User: The target is an HTH arsR-type domain-containing protein from unclassified Caldithrix, possibly just one domain: MISDLHEFFKALGDFTRLRIINLLIHLPALNVNDLCAILNQPQSKISRHLNVLRNTKWVIFTRRDKWIYYKVNPEVNQLLLNVLKEIFQGHLQYESDLKNARSKYGNELMKKQIT

The starting design is an antibody Fv: VH: QVQLTESGPGLVAPSQSLSITCTVSGFSLTYYDVHWVRQPPGKGLEWLVVIPWDDDKSYNSALKSRLSISKDNSKSQVFLKMNSLQTDDTAMYYCAREGNEFYWGQGTTLTVSS VL: DIELTQSPATLSVTPGDSVSLSCRASQSVDDFLHWYQQKSHESPRLLIKYATQLVSGIPSRFSGSGSGTDFTLSINSVETEDFGMYFCQQILSQELTFGGGTKLEIK

Predicted structure:
């Protein structure tokens, strides 16, 4: 299903998109407001990067009430996701982002992990 | 490849219940949302219900009292039930997988007639 | 409910003509709008996703434009295979809604 490998991997060439991907690999789903708060970035920037990730098939979204939540596209190769997880480990910004996410949205995120 | 296939009774008498099954392949019901949509002959599409990946269902408010939906993730099946059928429930019934794109089944015709 | 109003209801054209179909939303849906083609006795076929993005395998004569409340599907040089119904669909709200459709028919 991911047929344009060039554009798919090109999406990784941005610091903000890598930070978003790292969060979504470890967490079940986040909306735009969550990402803005965790990453300390303006909504217009986050939305633009989410559109790139959506268009390159890195993420899909679902609706909950009136909110749109993004999650990693299940069609992304799991071995690749595991490699990215290992690569992000130990890098300060990515670890700080996960710490922020867990402390700020822990209860909400735990609710969405139950399926 | 993504496929959805609806199967149902075809013809049902008024006041009876509709039960139709959507059998899916090429994706998991634990990751994707499935919708039911109907189309009366010669008319537009009407959304009925969604059963999301996490089972937090949502219904067309006008039809909620007559609809129920469930799924069996291990069998890759989604089940729609509609009670108290009337002749204006005659339509093509589709299931569709939502993601970044919609994938539609071929549909199954329901005729409600005495 | 987010209502979608499509116009015109019917568009009669000769193959080779270029046409534009309108979809208007009762409130902003940002870019969460899809365009479909539906031929008799077939399920809907996705043409344009997210208002402007051509779906893989759809001919380049199809294009989409707009955001917010006003959306347009354009067909440059209509071919005989393009006749049928065209629907817009909003996917912003959980209660999905569809436009009433535009019938594209041979003049």

How does it sit?

Reply: Its placement is uncertain. All structures and binding effects here are computational predictions, not experimental measurements. Antibody residues are marked HC (heavy chain) or LC (light chain), numbered sequentially along each; unmarked residues are the target's.

User: What does LC Tyr50Asn + Leu92Thr do?

Reply: These positions, in CDR-L2 and CDR-L3, have no dependable contacts yet. The pair gives a predicted loss. Placement stays uncertain, so no contact explains it.

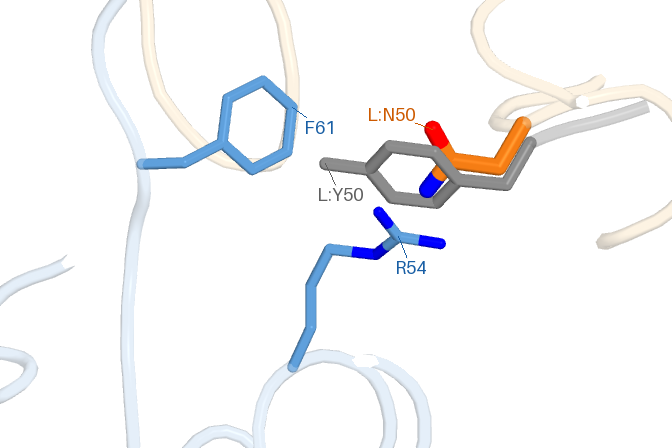
LC Tyr50Asn near Arg54 and Phe61, with the old side chain gray, the new one orange and target residues blue. Only one of the repeated predictions is pictured each time, with dashes for its possible hydrogen bonds; a bond that most other predictions lack is treated as absent in the text.

User: And HC Tyr31Ser?

Reply: This CDR-H1 tyrosine also lacks established partners. Predicted affinity increases greatly, making this the best design so far. A credible pose emerges, with HC Ser31 against Pro74 and making a backbone hydrogen bond to Lys71. The smaller side chain probably lets the loop approach.

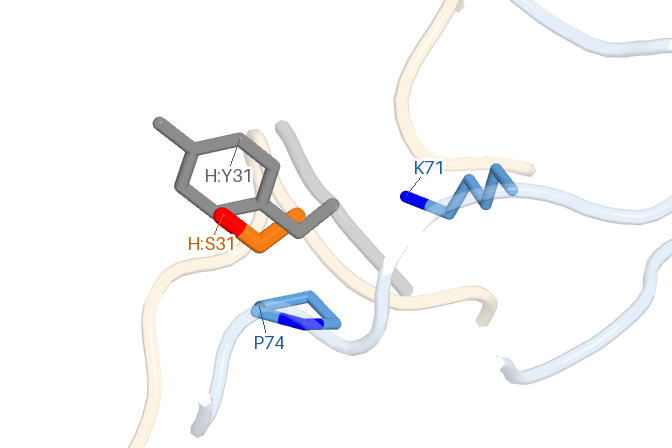
HC Tyr31Ser with Lys71 and Pro74.

User: What about LC Phe32Asp + Ile91Ala?

Reply: LC Phe32, in CDR-L1, touches Phe61 and Ile68; LC Ile91 touches Phe61 and makes a backbone hydrogen bond to Arg63. The modelled interface deteriorates sharply. The pose becomes unreliable, perhaps because the pair strips hydrophobic cover from Phe61.

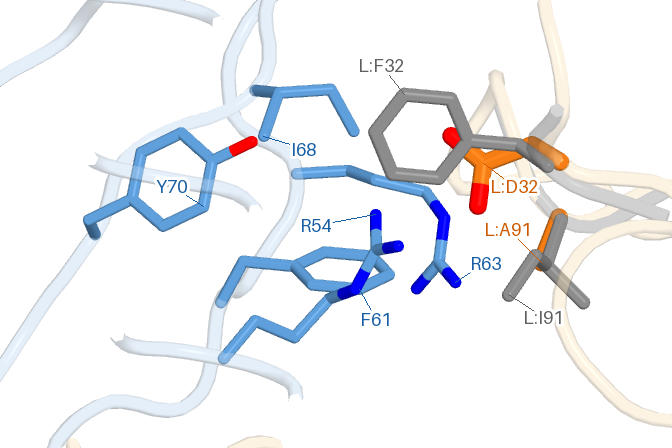
LC Phe32Asp + Ile91Ala overlaid on the earlier pose, with Arg54, Phe61, Arg63 and Ile68.

User: How does LC Ser93Tyr + Leu96Glu fare?

Reply: Both CDR-L3 residues meet Arg63, the serine through a backbone hydrogen bond and the leucine through packing. The predicted loss is large. No clear pose remains; either added bulk or added charge could be responsible.

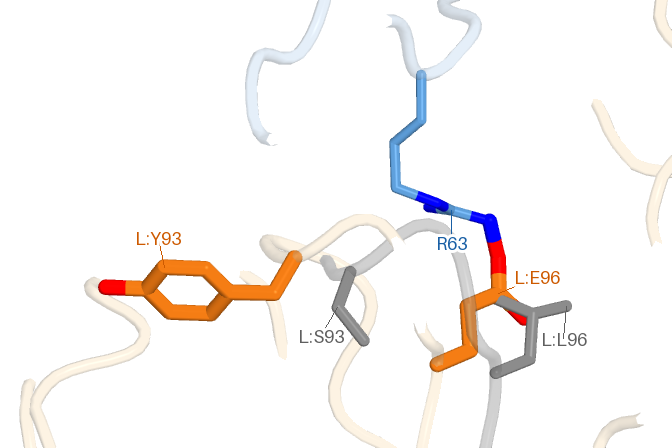
LC Ser93Tyr + Leu96Glu beside Arg63.

User: And LC Ser93Asp alone?

Reply: It replaces the same serine bonded to Arg63. Predicted affinity is essentially unchanged, and the serine stays. The aspartate only grazes Arg63, forming no salt bridge, while LC Gln94 picks up contact with Asp65.

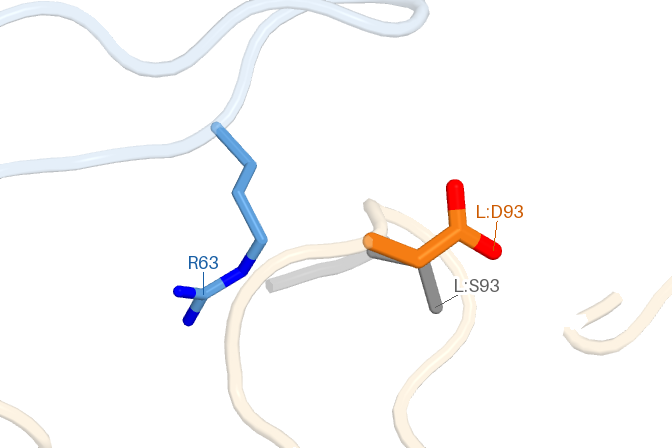
LC Ser93Asp beside Arg63.

User: What happens with HC Tyr32Arg?

Reply: This CDR-H1 ring rests against Ile60 and Pro74. Predicted affinity decreases steeply. Arginine keeps Ile60, hydrogen-bonds to Asn73 and pairs with Glu75, but Pro74 packing and the HC Ser31 bond to Lys71 disappear. The new polar contacts apparently cannot replace that fit.

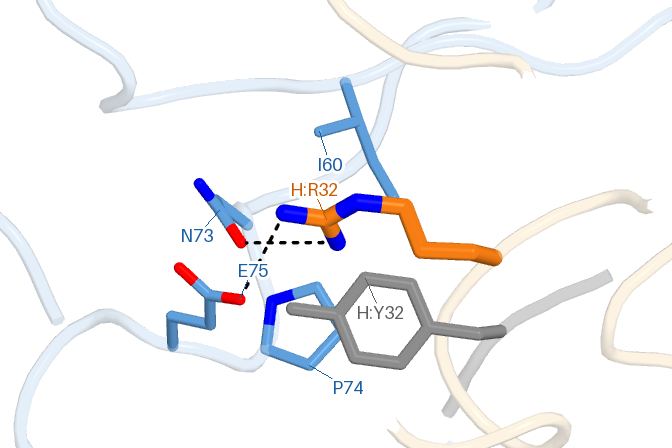
HC Tyr32Arg with Ile60, Asn73, Pro74 and Glu75.

User: What about LC Tyr50Arg?

Reply: In the best design so far, this tyrosine lies against Arg54 and Phe61. The change brings a large predicted loss. The pose is no longer trustworthy; removing the ring and putting a positive charge near Arg54 may both hurt.

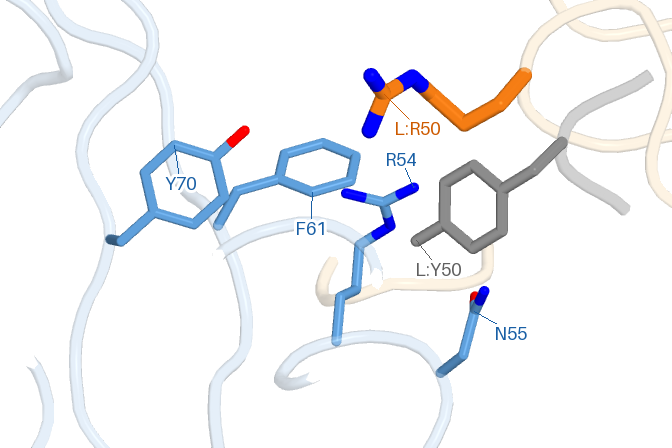
LC Tyr50Arg with Arg54, Asn55 and Phe61.

User: And the neutral LC Tyr50Gln?

Reply: The same ring contacts with Arg54 and Phe61 are at stake. The modelled interface deteriorates severely. Placement is again uncertain, suggesting that charge repulsion is not the whole explanation.

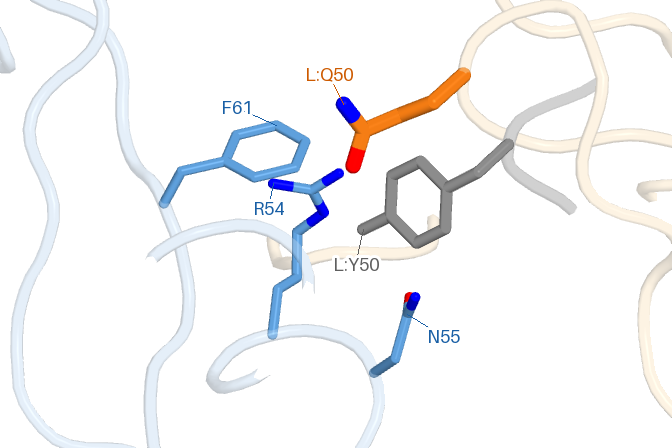
LC Tyr50Gln with Arg54, Asn55 and Phe61.

User: How about the acidic LC Tyr50Glu?

Reply: It puts a carboxylate where the ring meets Arg54 and Phe61. Predicted affinity decreases sharply. Glutamate does form a salt bridge with Arg54 and touches Phe61, while HC Trp53 loses Lys71. Charge pairing seems a poor substitute for a broad aromatic face.

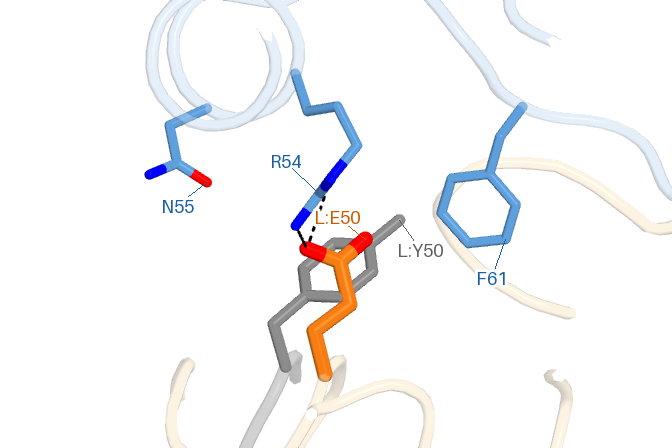
LC Tyr50Glu with Arg54, Asn55 and Phe61.

User: What does HC Asp54Glu do?

Reply: This CDR-H2 aspartate forms a salt bridge with Arg64. Lengthening it gives a large predicted loss. The pose becomes doubtful although the charge is preserved, so reach and geometry probably matter.

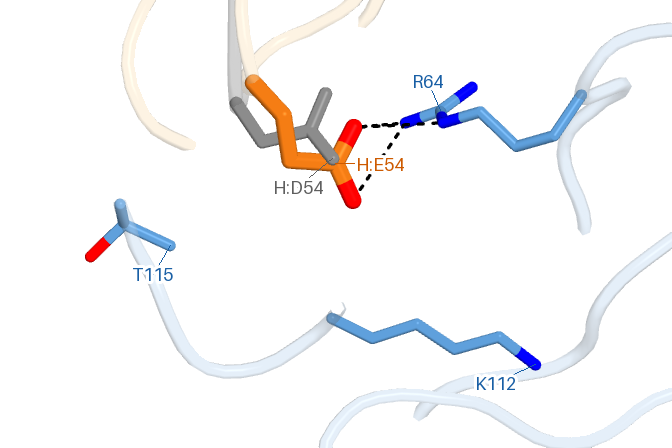
HC Asp54Glu with Arg64, Lys112 and Thr115.

User: And LC Leu96Lys?

Reply: The leucine lies against Arg63. With lysine, the modelled interface deteriorates greatly. No reliable placement survives. Both charged replacements tried here accompany losses, suggesting a nonpolar preference, though glutamate came with another change.

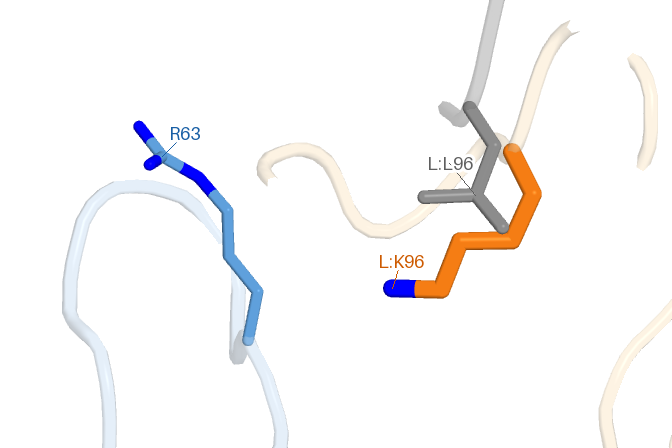
LC Leu96Lys beside Arg63.

User: What about LC Tyr50Val?

Reply: This swaps the ring against Arg54 and Phe61 for a small hydrophobic group. The result is a predicted loss, milder than with arginine, glutamine or glutamate. Valine retains both partners, though HC Trp53 loses Thr62. Nonpolar character seems useful, with tyrosine's larger surface preferable.

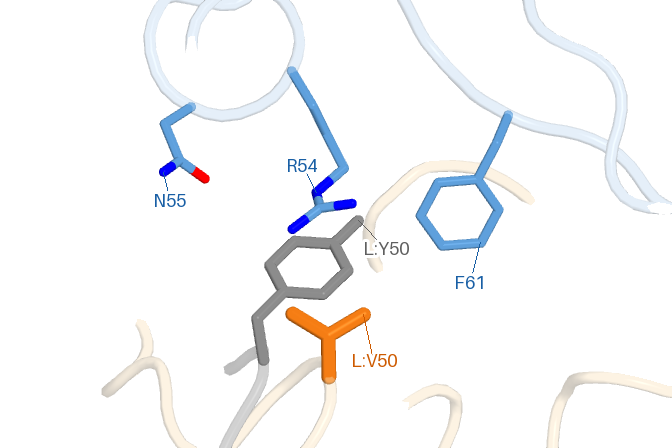
LC Tyr50Val with Arg54, Asn55 and Phe61.

User: How does LC Gln94Ser fare?

Reply: This CDR-L3 glutamine touches Arg63 and hydrogen-bonds to its backbone. The modelled interface improves, giving a new best design so far. Serine contacts Lys66 instead; HC Asp33 gains Thr62 packing and a bond to the Arg63 backbone, and HC Trp53 reaches Pro28. LC Leu92 loses Ile68, but the shorter side chain may let the heavy chain settle closer.

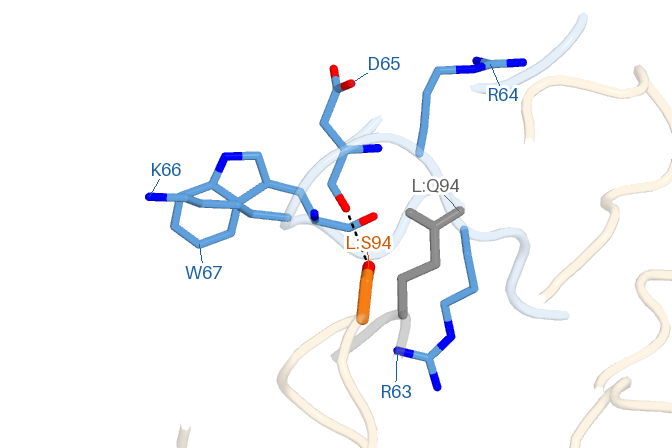
LC Gln94Ser with Arg63, Arg64, Asp65 and Lys66.

User: And LC Phe32Leu?

Reply: The phenylalanine now touches only Phe61. Predicted affinity increases, and the change is carried forward. Leucine keeps that contact, so aromaticity seems unnecessary here. LC Ser93 loses its bond to Arg63, and the contacts do not explain the gain.

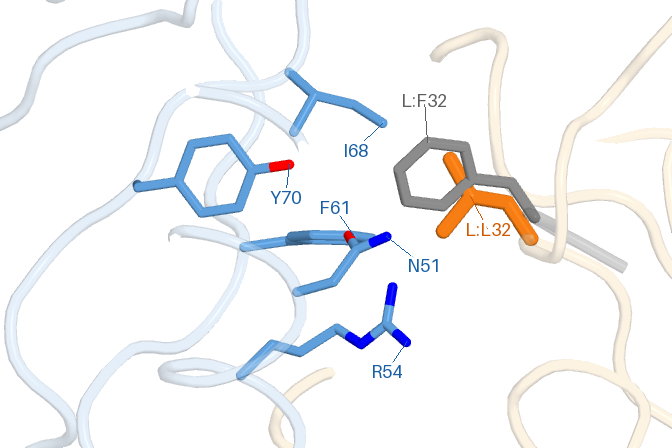
LC Phe32Leu with Arg54, Phe61 and Ile68.

User: What happens with LC Gln53Thr?

Reply: This CDR-L2 glutamine hydrogen-bonds to Asn55. A large predicted loss follows. Threonine scarcely reaches Asn55, probably being too short to keep the bond, and HC Val50 loses contact with Arg63.

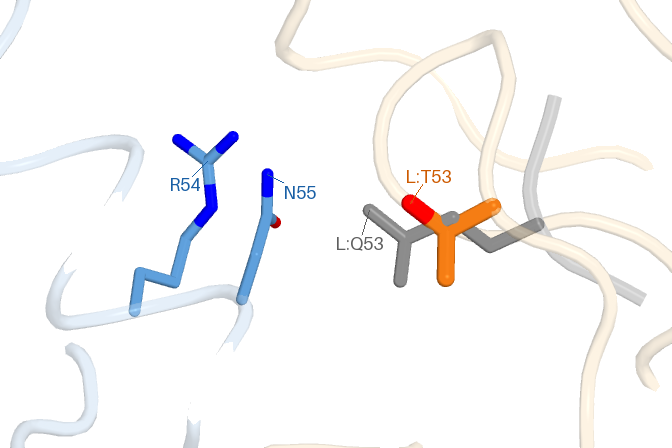
LC Gln53Thr with Arg54 and Asn55.

User: What about HC Pro52Ala + Asn100Gly?

Reply: The CDR-H2 proline only brushes Thr62 and Arg63; the CDR-H3 asparagine hydrogen-bonds to Asn73 and the Arg54 backbone. Together they give a predicted gain, and both are kept. Neither new residue touches much, but HC Gly99 gains a backbone-to-backbone bond with Phe61, HC Glu101 a salt bridge with Lys57, and HC Asp56 packing against Arg64. Added flexibility may help the loops settle, though neither change can be credited alone.

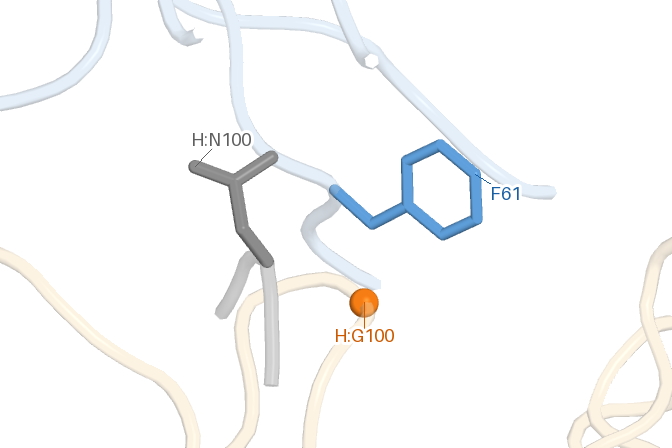
HC Asn100Gly near Phe61, with the earlier binder overlaid on the candidate's pose.

User: And HC Gly99Lys?

Reply: This glycine makes that backbone bond with Phe61. Predicted affinity decreases drastically. The pose loses definition, plausibly because such a close approach leaves no room for a long side chain.

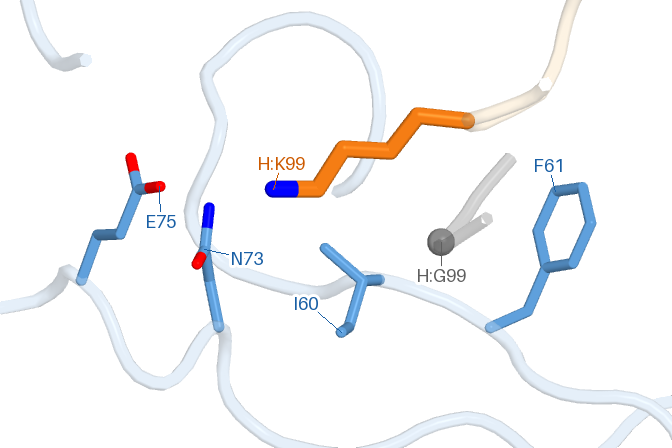
HC Gly99Lys with Ile60, Phe61, Asn73 and Glu75.

User: How does HC Trp53Arg + Asp54Gln fare?

Reply: The CDR-H2 tryptophan touches Pro28, Thr62 and Lys71 and hydrogen-bonds to Thr62; the aspartate pairs with Arg64. The modelled interface deteriorates substantially. The arginine bonds to the Phe61 backbone, and the glutamine to Thr62 and the Arg63 backbone. However, the ring packing and salt bridge vanish, and CDR-H1 loses several contacts, which together likely outweigh the new bonds.

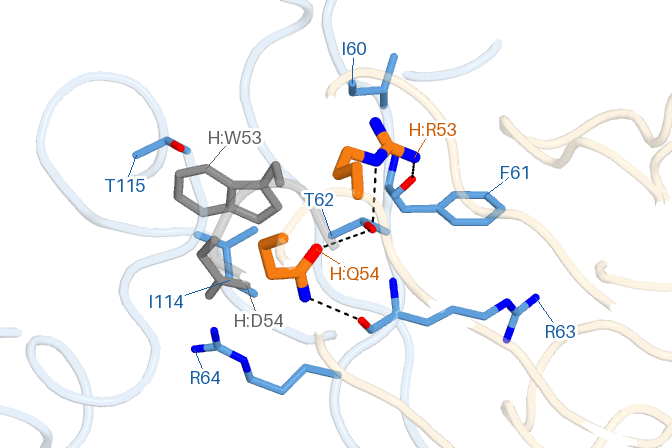
HC Trp53Arg + Asp54Gln with Phe61, Thr62, Arg63 and Arg64.

User: Which design comes out best overall?

Reply: The one combining HC Tyr31Ser + Pro52Ala + Asn100Gly with LC Phe32Leu + Gln94Ser. It has a confidently modelled interface and a large predicted gain over the start.

Its sequence is: VH: QVQLTESGPGLVAPSQSLSITCTVSGFSLTSYDVHWVRQPPGKGLEWLVVIAWDDDKSYNSALKSRLSISKDNSKSQVFLKMNSLQTDDTAMYYCAREGGEFYWGQGTTLTVSS VL: DIELTQSPATLSVTPGDSVSLSCRASQSVDDLLHWYQQKSHESPRLLIKYATQLVSGIPSRFSGSGSGTDFTLSINSVETEDFGMYFCQQILSSELTFGGGTKLEIK

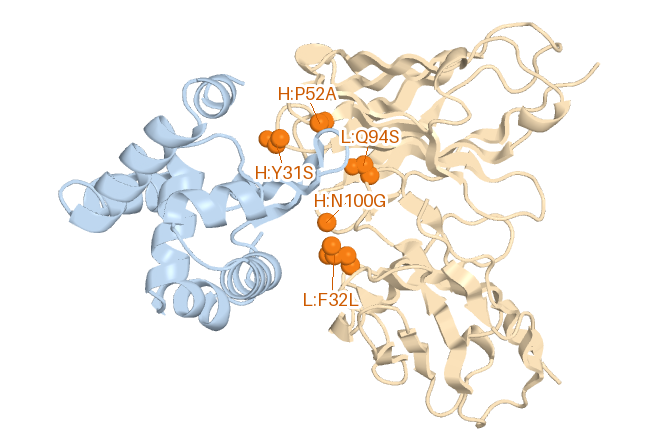
The final complex, with the target pale blue, the binder pale orange and side chains differing from the start as orange spheres.

User: What does this target want from a binder?

Reply: The predictions favor close packing along the strand from Ile60 to Arg64. Phe61 takes hydrophobic cover from LC Leu32, LC Tyr50 and LC Ile91, while aromatic HC Tyr32 covers Ile60 and Pro74, and HC Trp53 spans Pro28, Thr62 and Lys71. Small residues suit HC Ser31, HC Gly99 and LC Ser94.

Around this core, the modelled interface uses well-placed acids: HC Asp54 and HC Asp56 for Arg64, HC Glu98 for Arg63, HC Glu101 for Lys57 and LC Asp31 for Arg54. Only the first was varied, and it appears to need aspartate's short reach, whereas LC Gln53 seems to need its length to meet Asn55.

The predictions argue against trading packing residues for charged ones, even when a salt bridge results, and against adding bulk where the backbones meet.